Editing a nanobody against an Hpt domain-containing protein

The target was an Hpt domain-containing protein from a Calditrichota bacterium.

Target sequence: MKNDVLNEAELRERLDNDMTLLAELAAIFREDYPPLLAKIGNAIARRDGPALQESAHTLKGAVANFYAPLAVAAAGKLEYSGKISDFSSAGEDYARLQSCIEQVQIALARLLAE

Starting nanobody, numbered sequentially along the chain: QVQLQESGGGLVQPGGSLRLSCAASGRTGSIDAMGWFRQAPGKGREFVASIRWSDGSTDYTDSVKGRFTISRDNAKNTMYLQMNNLKPEDTATYYCARLYELPGFGRFLAESHWGQGTQVTVSS

Computed backbone of the complex, before any changes:
């Protein structure tokens, strides 16, 4: 599992190897991230800088719980785009964020199956 | 790893007081927050109180507000629960648990492994 997708060692160390707790955290994220992605997509479609900044910031915090630097960076880029109201790469950045989150979900599923 | 040990329980009359302690050992530098939970026989776990380790901010379930006070001594890695004006409904096994802060979700998530706890019995 690549550390850039999800740093398993840091995640296990933070949670003291409590795999039941990891499953609960993963379940919370699975339920919560789709509405956040929808808010980000809607903010991009409306070119609403403040809404993009706020929703991307929230998702950035959520993915940070998993020590997932690629997902954190992808959310952070959209957060900054919202802050300065620069939508020139927002479509591509949104697709990258979705891909990064999918990779986190795959990594979590593998870790929980072990 | 972080290990937690509860102590301080006992038998008291209604209106009485007890002070519970929760000593943490091991890799205590990674503690975000700690909390007290309680469980009466045949019932589920109930949140009682929590304290954030960094700034000492607290939260309480409604039924104990004004009667219970949670505190911490970071130097000793120990959390306390001062329980005043105890009522029969406070009777339970009390557990301390490590809480994990979840940025972006605005909540804590409790560890799944619990010790034996300490019994509090409020009876005339």
């Amino acid at each position: 599992m690549k550390n850039d997708v999800l740093n398993e060692a840091e995640l296990r160390e933070r949670l003291d190897n409590d795999m039941t707790l990891l499953a609960e955290l993963a379940a919370i994220f699975r339920e919560d991230y789709p509405p956040l992605l929808a808010k980000i997509g809607n903010a991009i479609a409306r070119r609403d800088g403040p809404a993009l900044q706020e929703s991307a910031h929230t998702l950035k915090g959520a993915v940070a719980n998993f020590y997932a630097p690629l997902a954190v960076a992808a959310a952070g880029k959209l957060e900054y785009s919202g802050k300065i109201s620069d939508f020139s790469s927002a479509g591509e950045d949104y697709a990258r964020l979705q891909s990064c989150i999918e990779q986190v979900q795959i990594a979590l599923a593998r870790l929980l199956a072990e | 790893q972080v290990q937690l040990q509860e102590s301080g329980g006992g038998l008291v009359q209604p209106g009485g007081s007890l002070r519970l302690s929760c000593a943490a050992s091991g890799r205590t530098g990674s503690i975000d927050a700690m909390g007290w939970f309680r469980q009466a026989p045949g019932k589920g776990r109930e949140f009682v109180a929590s304290i954030r380790w960094s700034d000492g901010s607290t939260d309480y379930t409604d039924s104990v507000k004004g009667r219970f006070t949670i505190s911490r001594d970071n130097a000793k890695n120990t959390m306390y629960l001062q329980m005043n004006n105890l009522k029969p409904e406070d009777t339970a096994t009390y557990y301390c648990a490590r809480l994990y802060e979840l940025p972006g979700f605005g909540r804590f998530l409790a560890e799944s492994h619990w010790g034996q706890g300490t019994q509090v019995t409020v009876s005339s």

All structures and binding effects described here were predicted by a model, and none should be taken as an experimental result.

We began with Y100->K in the binder's CDR3, and it scored below the starting design, our initial reference. The tyrosine had rested against the target's R14, L15 and L21. Lysine still reached R14 and L21 and hydrogen-bonded to the R14 backbone, but it lost L15 and brought a positive charge close to the arginine. The salt bridge from binder R27 to target E13 also disappeared. Repulsion and poorer nonpolar packing probably outweighed the new hydrogen bond.

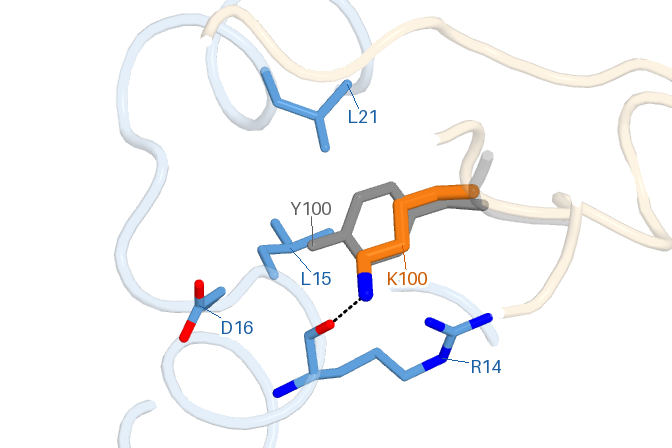
Y100->K, with the old side chain in gray, the new one in orange, and target residues R14, L15, D16 and L21 in blue. Only one of the repeated predictions is pictured each time, with dashes for its possible hydrogen bonds; the text goes by what most predictions agree on, which may be fewer bonds.

With L102->F, also in CDR3, predicted binding was stronger. Leucine had met only the target's L25, whereas phenylalanine extended to L15 and N65 as well. The broad ring seemed to cover this largely nonpolar helical surface more fully, even though binder F105 lost touch with target D32, and binder L109 with target E24. This design became the reference.

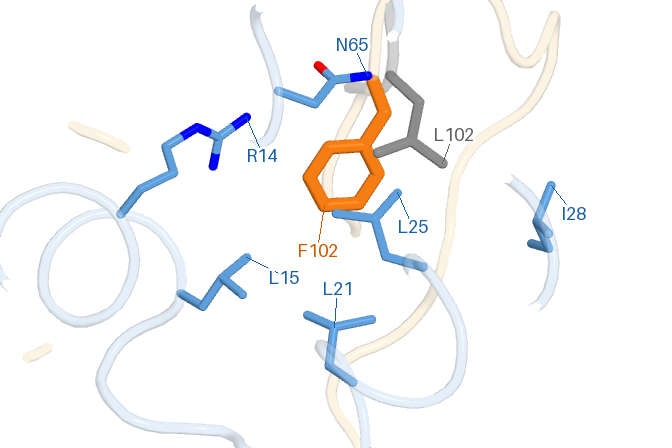
L102->F beside target residues R14, L15, L21, L25, I28 and N65.

Further along the loop, L109->Y was inferior by the score. Both side chains lay against the target's L21, L25 and I28, so the contacts alone did not explain the result. A rigid ring with a polar tip may have fitted these aliphatic residues less comfortably than leucine did. We kept L109.

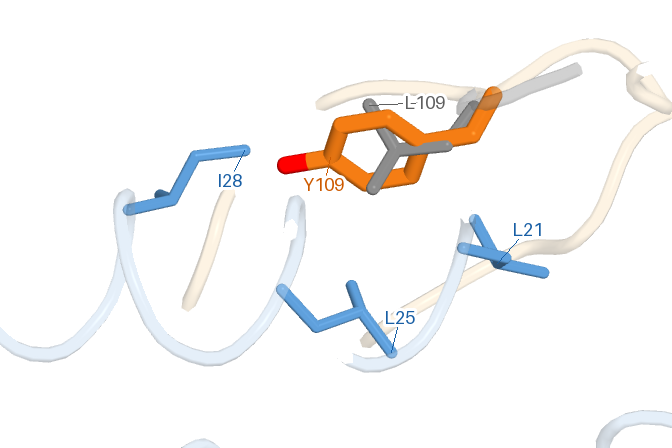
L109->Y facing the target's L21, L25 and I28.

Back at binder position 100, Y100->D had a large negative predicted effect. One might have expected aspartate to pair with the target's R14, but no salt bridge formed. The tyrosine's packing against R14, L15 and L21 dwindled to a graze of L21. Aspartate was probably too short and too polar to cover that patch, and the tyrosine stayed.

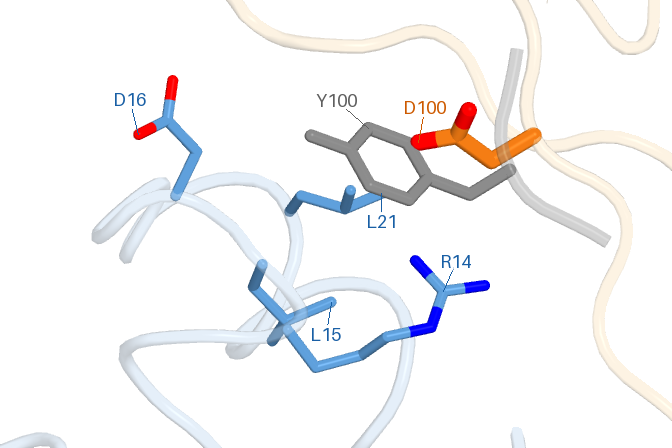
Y100->D with the target's R14, L15, D16 and L21.

The next design carried F105->L in CDR3, and the modelled interaction got stronger. In the reference, phenylalanine had leaned on the target's L25 and I28, while leucine retained only I28. The gain therefore did not come from any visible new contact. Perhaps a smaller side chain sat more easily in a loop that now also held F102. This became the new reference.

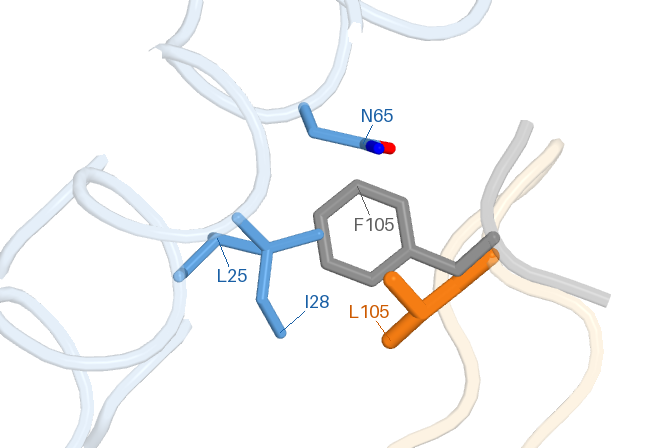
F105->L near target residues L25, I28 and N65.

Shortening the same side chain again, L105->V scored above the leucine design. Valine touched the target's I28 just as leucine had, which left the cause open. Taken together, phenylalanine, leucine and valine suggested that a compact hydrophobic group was enough here and that extra bulk carried a cost. The reference now contained F102 and V105.

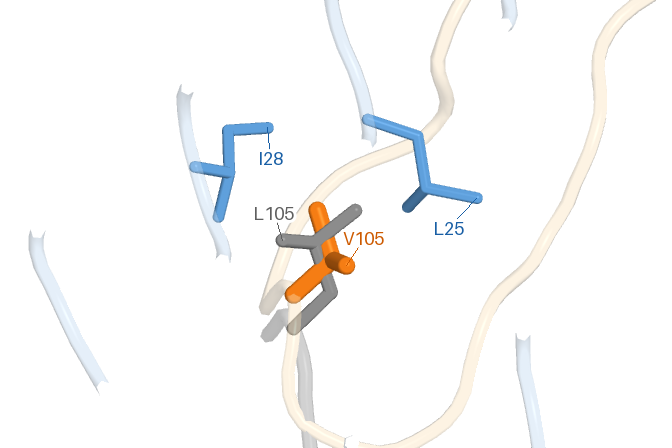
L105->V alongside the target's L25 and I28.

For Y100->A, predicted binding was much weaker. In this reference the tyrosine both packed against the target's R14, L15 and L21 and hydrogen-bonded to the L15 backbone. Alanine only brushed R14 and L21. Since even an uncharged replacement fared badly, the losses at this position probably reflected the missing ring and hydroxyl, beyond any effect of charge. Y100 was retained.

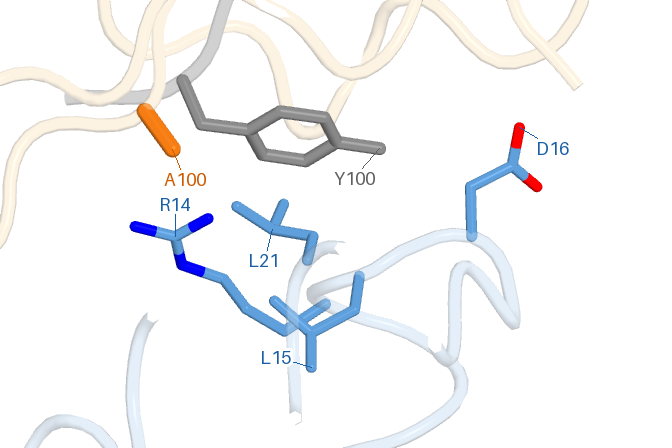
Y100->A among target residues R14, L15, D16 and L21.

Adding a hydroxyl through F102->Y gave a design that scored far below the reference. Phenylalanine by now touched the target's R14, L15, L25 and N65, while tyrosine lay against L25 and I28. Binder Y100 and P103 made new contacts with N65, but the hydrogen bonds from Y100 and E101 to target L15 and R14 were lost, as was the R27 salt bridge. The hydroxyl apparently could not be accommodated without shifting the loop, so F102 remained.

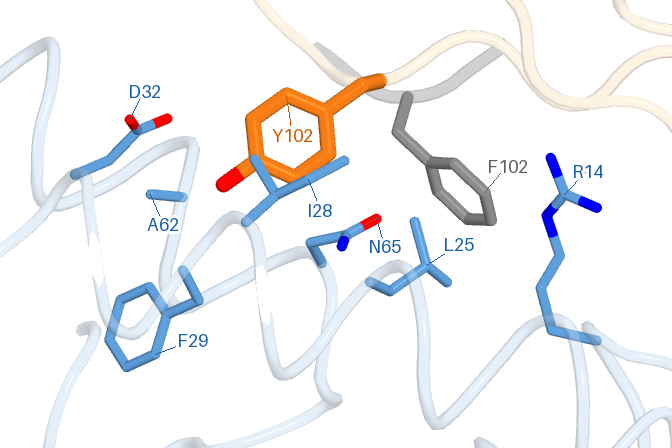
F102->Y with the target's R14, L25, I28, F29, D32, A62 and N65.

Near the end of CDR3, S112->D was far inferior by the score. Serine had hydrogen-bonded to the target's D18 through both its backbone and its side chain, and had nestled against T20. The aspartate design could not be placed on the target with confidence, so its contacts were unknown. A plausible reading was that a carboxylate repelled D18 where a hydroxyl had partnered it. We stayed with serine.

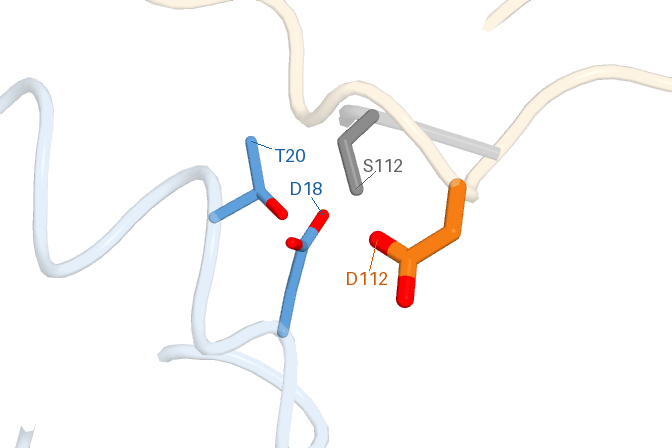
S112->D beside target D18 and T20, with the variant superimposed on the reference pose.

In the binder's CDR1, the predicted effect of D32->L was strongly negative. The aspartate had formed a salt bridge with the target's R14, which leucine hardly reached, and binder L109 also lost contact with target L25. Removing the arginine's charge partner was the likely cause, and the edit was not kept.

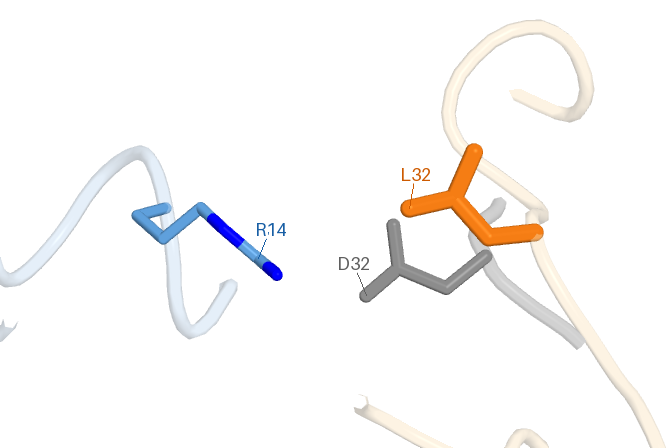
The binder's D32->L opposite the target's R14.

Another CDR1 edit, R27->K, scored about level with the reference. Arginine had made a salt bridge to the target's E13, whereas lysine found no lasting partner. That bridge therefore seemed to contribute little, as is common for charge pairs exposed to water. With nothing gained, R27 stayed.

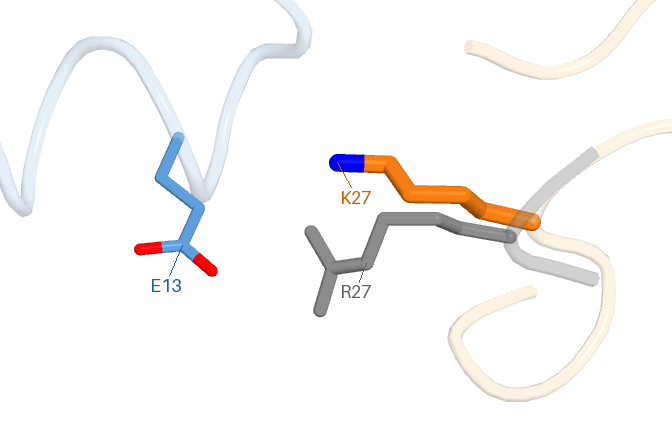
R27->K opposite the target's E13.

Returning to CDR3, P103->L left predicted binding essentially unchanged. The backbone hydrogen bond to the target's N65 survived, leucine added contact with G61, and binder F102 picked up target L21. The extra packing brought no clear benefit, which suggested that this position worked mainly through its backbone. The reference kept its proline.

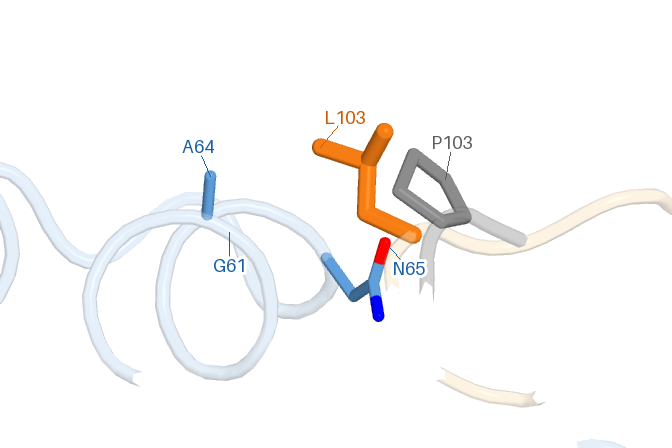
P103->L next to target residues G61, A64 and N65.

At the base of CDR3, R98->K made little difference to the modelled interaction. Arginine had sat near the like charge of the target's R14, and lysine instead formed a salt bridge with D16. That looked favorable on paper, and the contacts did not reveal why it brought no gain. R98 remained in place.

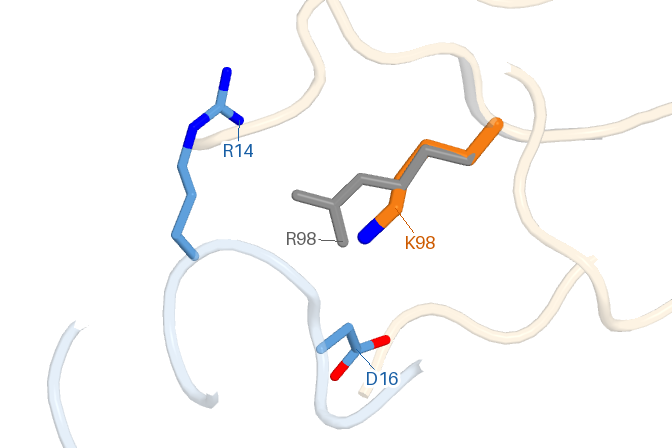
R98->K with the target's R14 and D16.

With R107->L in CDR3, the modelled interaction got much weaker. The arginine had only skimmed the target's E24 and I28, and leucine made no persistent contact. The larger changes were elsewhere. Binder F108 moved onto target L21 and I28, L109 lost L21, Y100 exchanged its hydrogen bond to L15 for one to D16, and framework V2 lost its own to D16. Arginine may have been supporting the loop's arrangement, and we kept it.

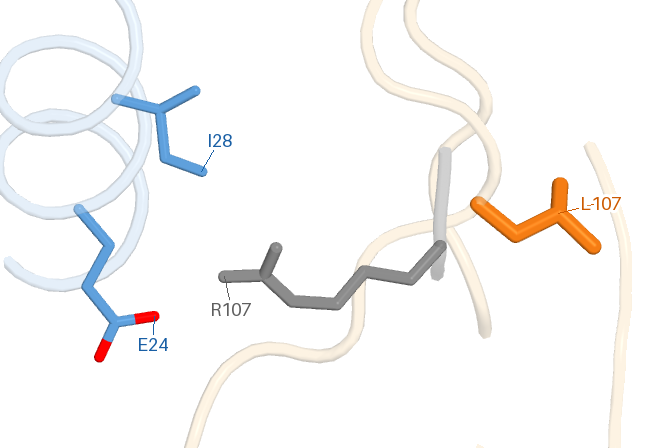
R107->L near the target's E24 and I28.

An aromatic residue at that position, R107->Y, also scored far below the reference. Tyrosine held no contact in place of the arginine's light touch on target E24 and I28. Again binder F108 gained target L21 as L109 lost it, Y100 switched to D16, and V2 let go. Such similar shifts from different side chains pointed to the loss of arginine itself, so the reference stood.

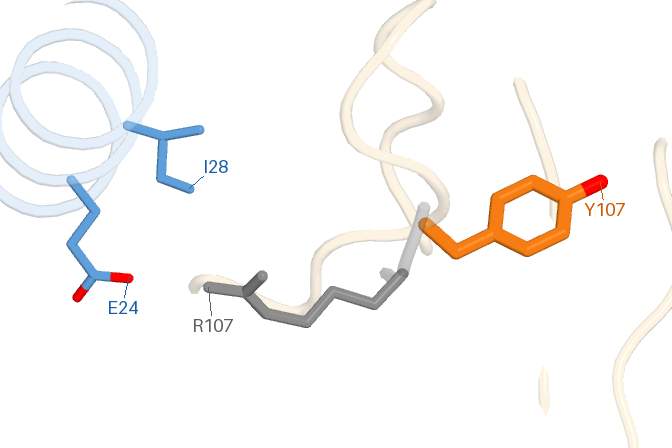
R107->Y near the target's E24 and I28.

For L109->W, the predicted effect was large and negative. Leucine had covered the target's L21, L25 and I28, but tryptophan had no stable contact, and the binder's neighboring F108 took over that patch. Binder Y100 stopped packing against target R14, and S112 lost its backbone hydrogen bond to D18. Together with the tyrosine result, this suggested that large aromatic side chains fitted poorly here. L109 was kept.

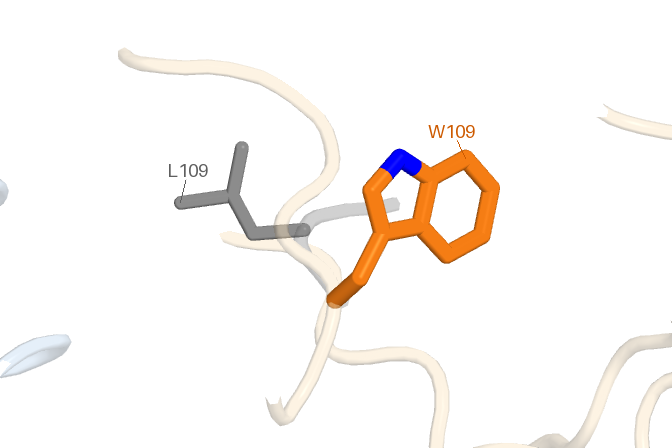
L109->W, with the previous binder superimposed on the new pose and no target residue near enough to draw.

The best design overall was thus the reference carrying L102->F and F105->V, the latter reached by way of leucine. It was far superior to the starting nanobody by the score, and its interface was predicted with confidence.

Final sequence: QVQLQESGGGLVQPGGSLRLSCAASGRTGSIDAMGWFRQAPGKGREFVASIRWSDGSTDYTDSVKGRFTISRDNAKNTMYLQMNNLKPEDTATYYCARLYEFPGVGRFLAESHWGQGTQVTVSS

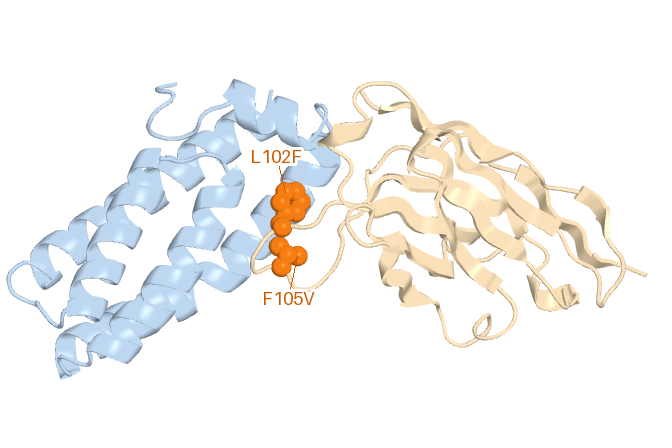
The final complex, with the target in pale blue, the binder in pale orange, and the side chains that differ from the start as orange spheres.

So what did this target want from a binder? The predictions favored a CDR3 that covered the hydrophobic helical surface formed by target L15, L21, L25 and I28 with carefully sized side chains. That meant tyrosine at binder position 100, for packing and a hydrogen bond, and phenylalanine at 102, with no hydroxyl. It also meant a compact valine at 105 and leucine at 109.

Around that core, the predictions favored an acidic residue at binder position 32 to pair with target R14, and serine at 112 to hydrogen-bond with target D18. They also favored keeping arginine at 107, despite its slight direct contact. Binder positions 27, 98 and 103 tolerated the edits tried. The things to avoid, by these predictions, were charged or small side chains at 100, tyrosine at 102, aromatic bulk at 105 or 109, hydrophobic replacements at 32 or 107, and a negative charge facing the target's D18.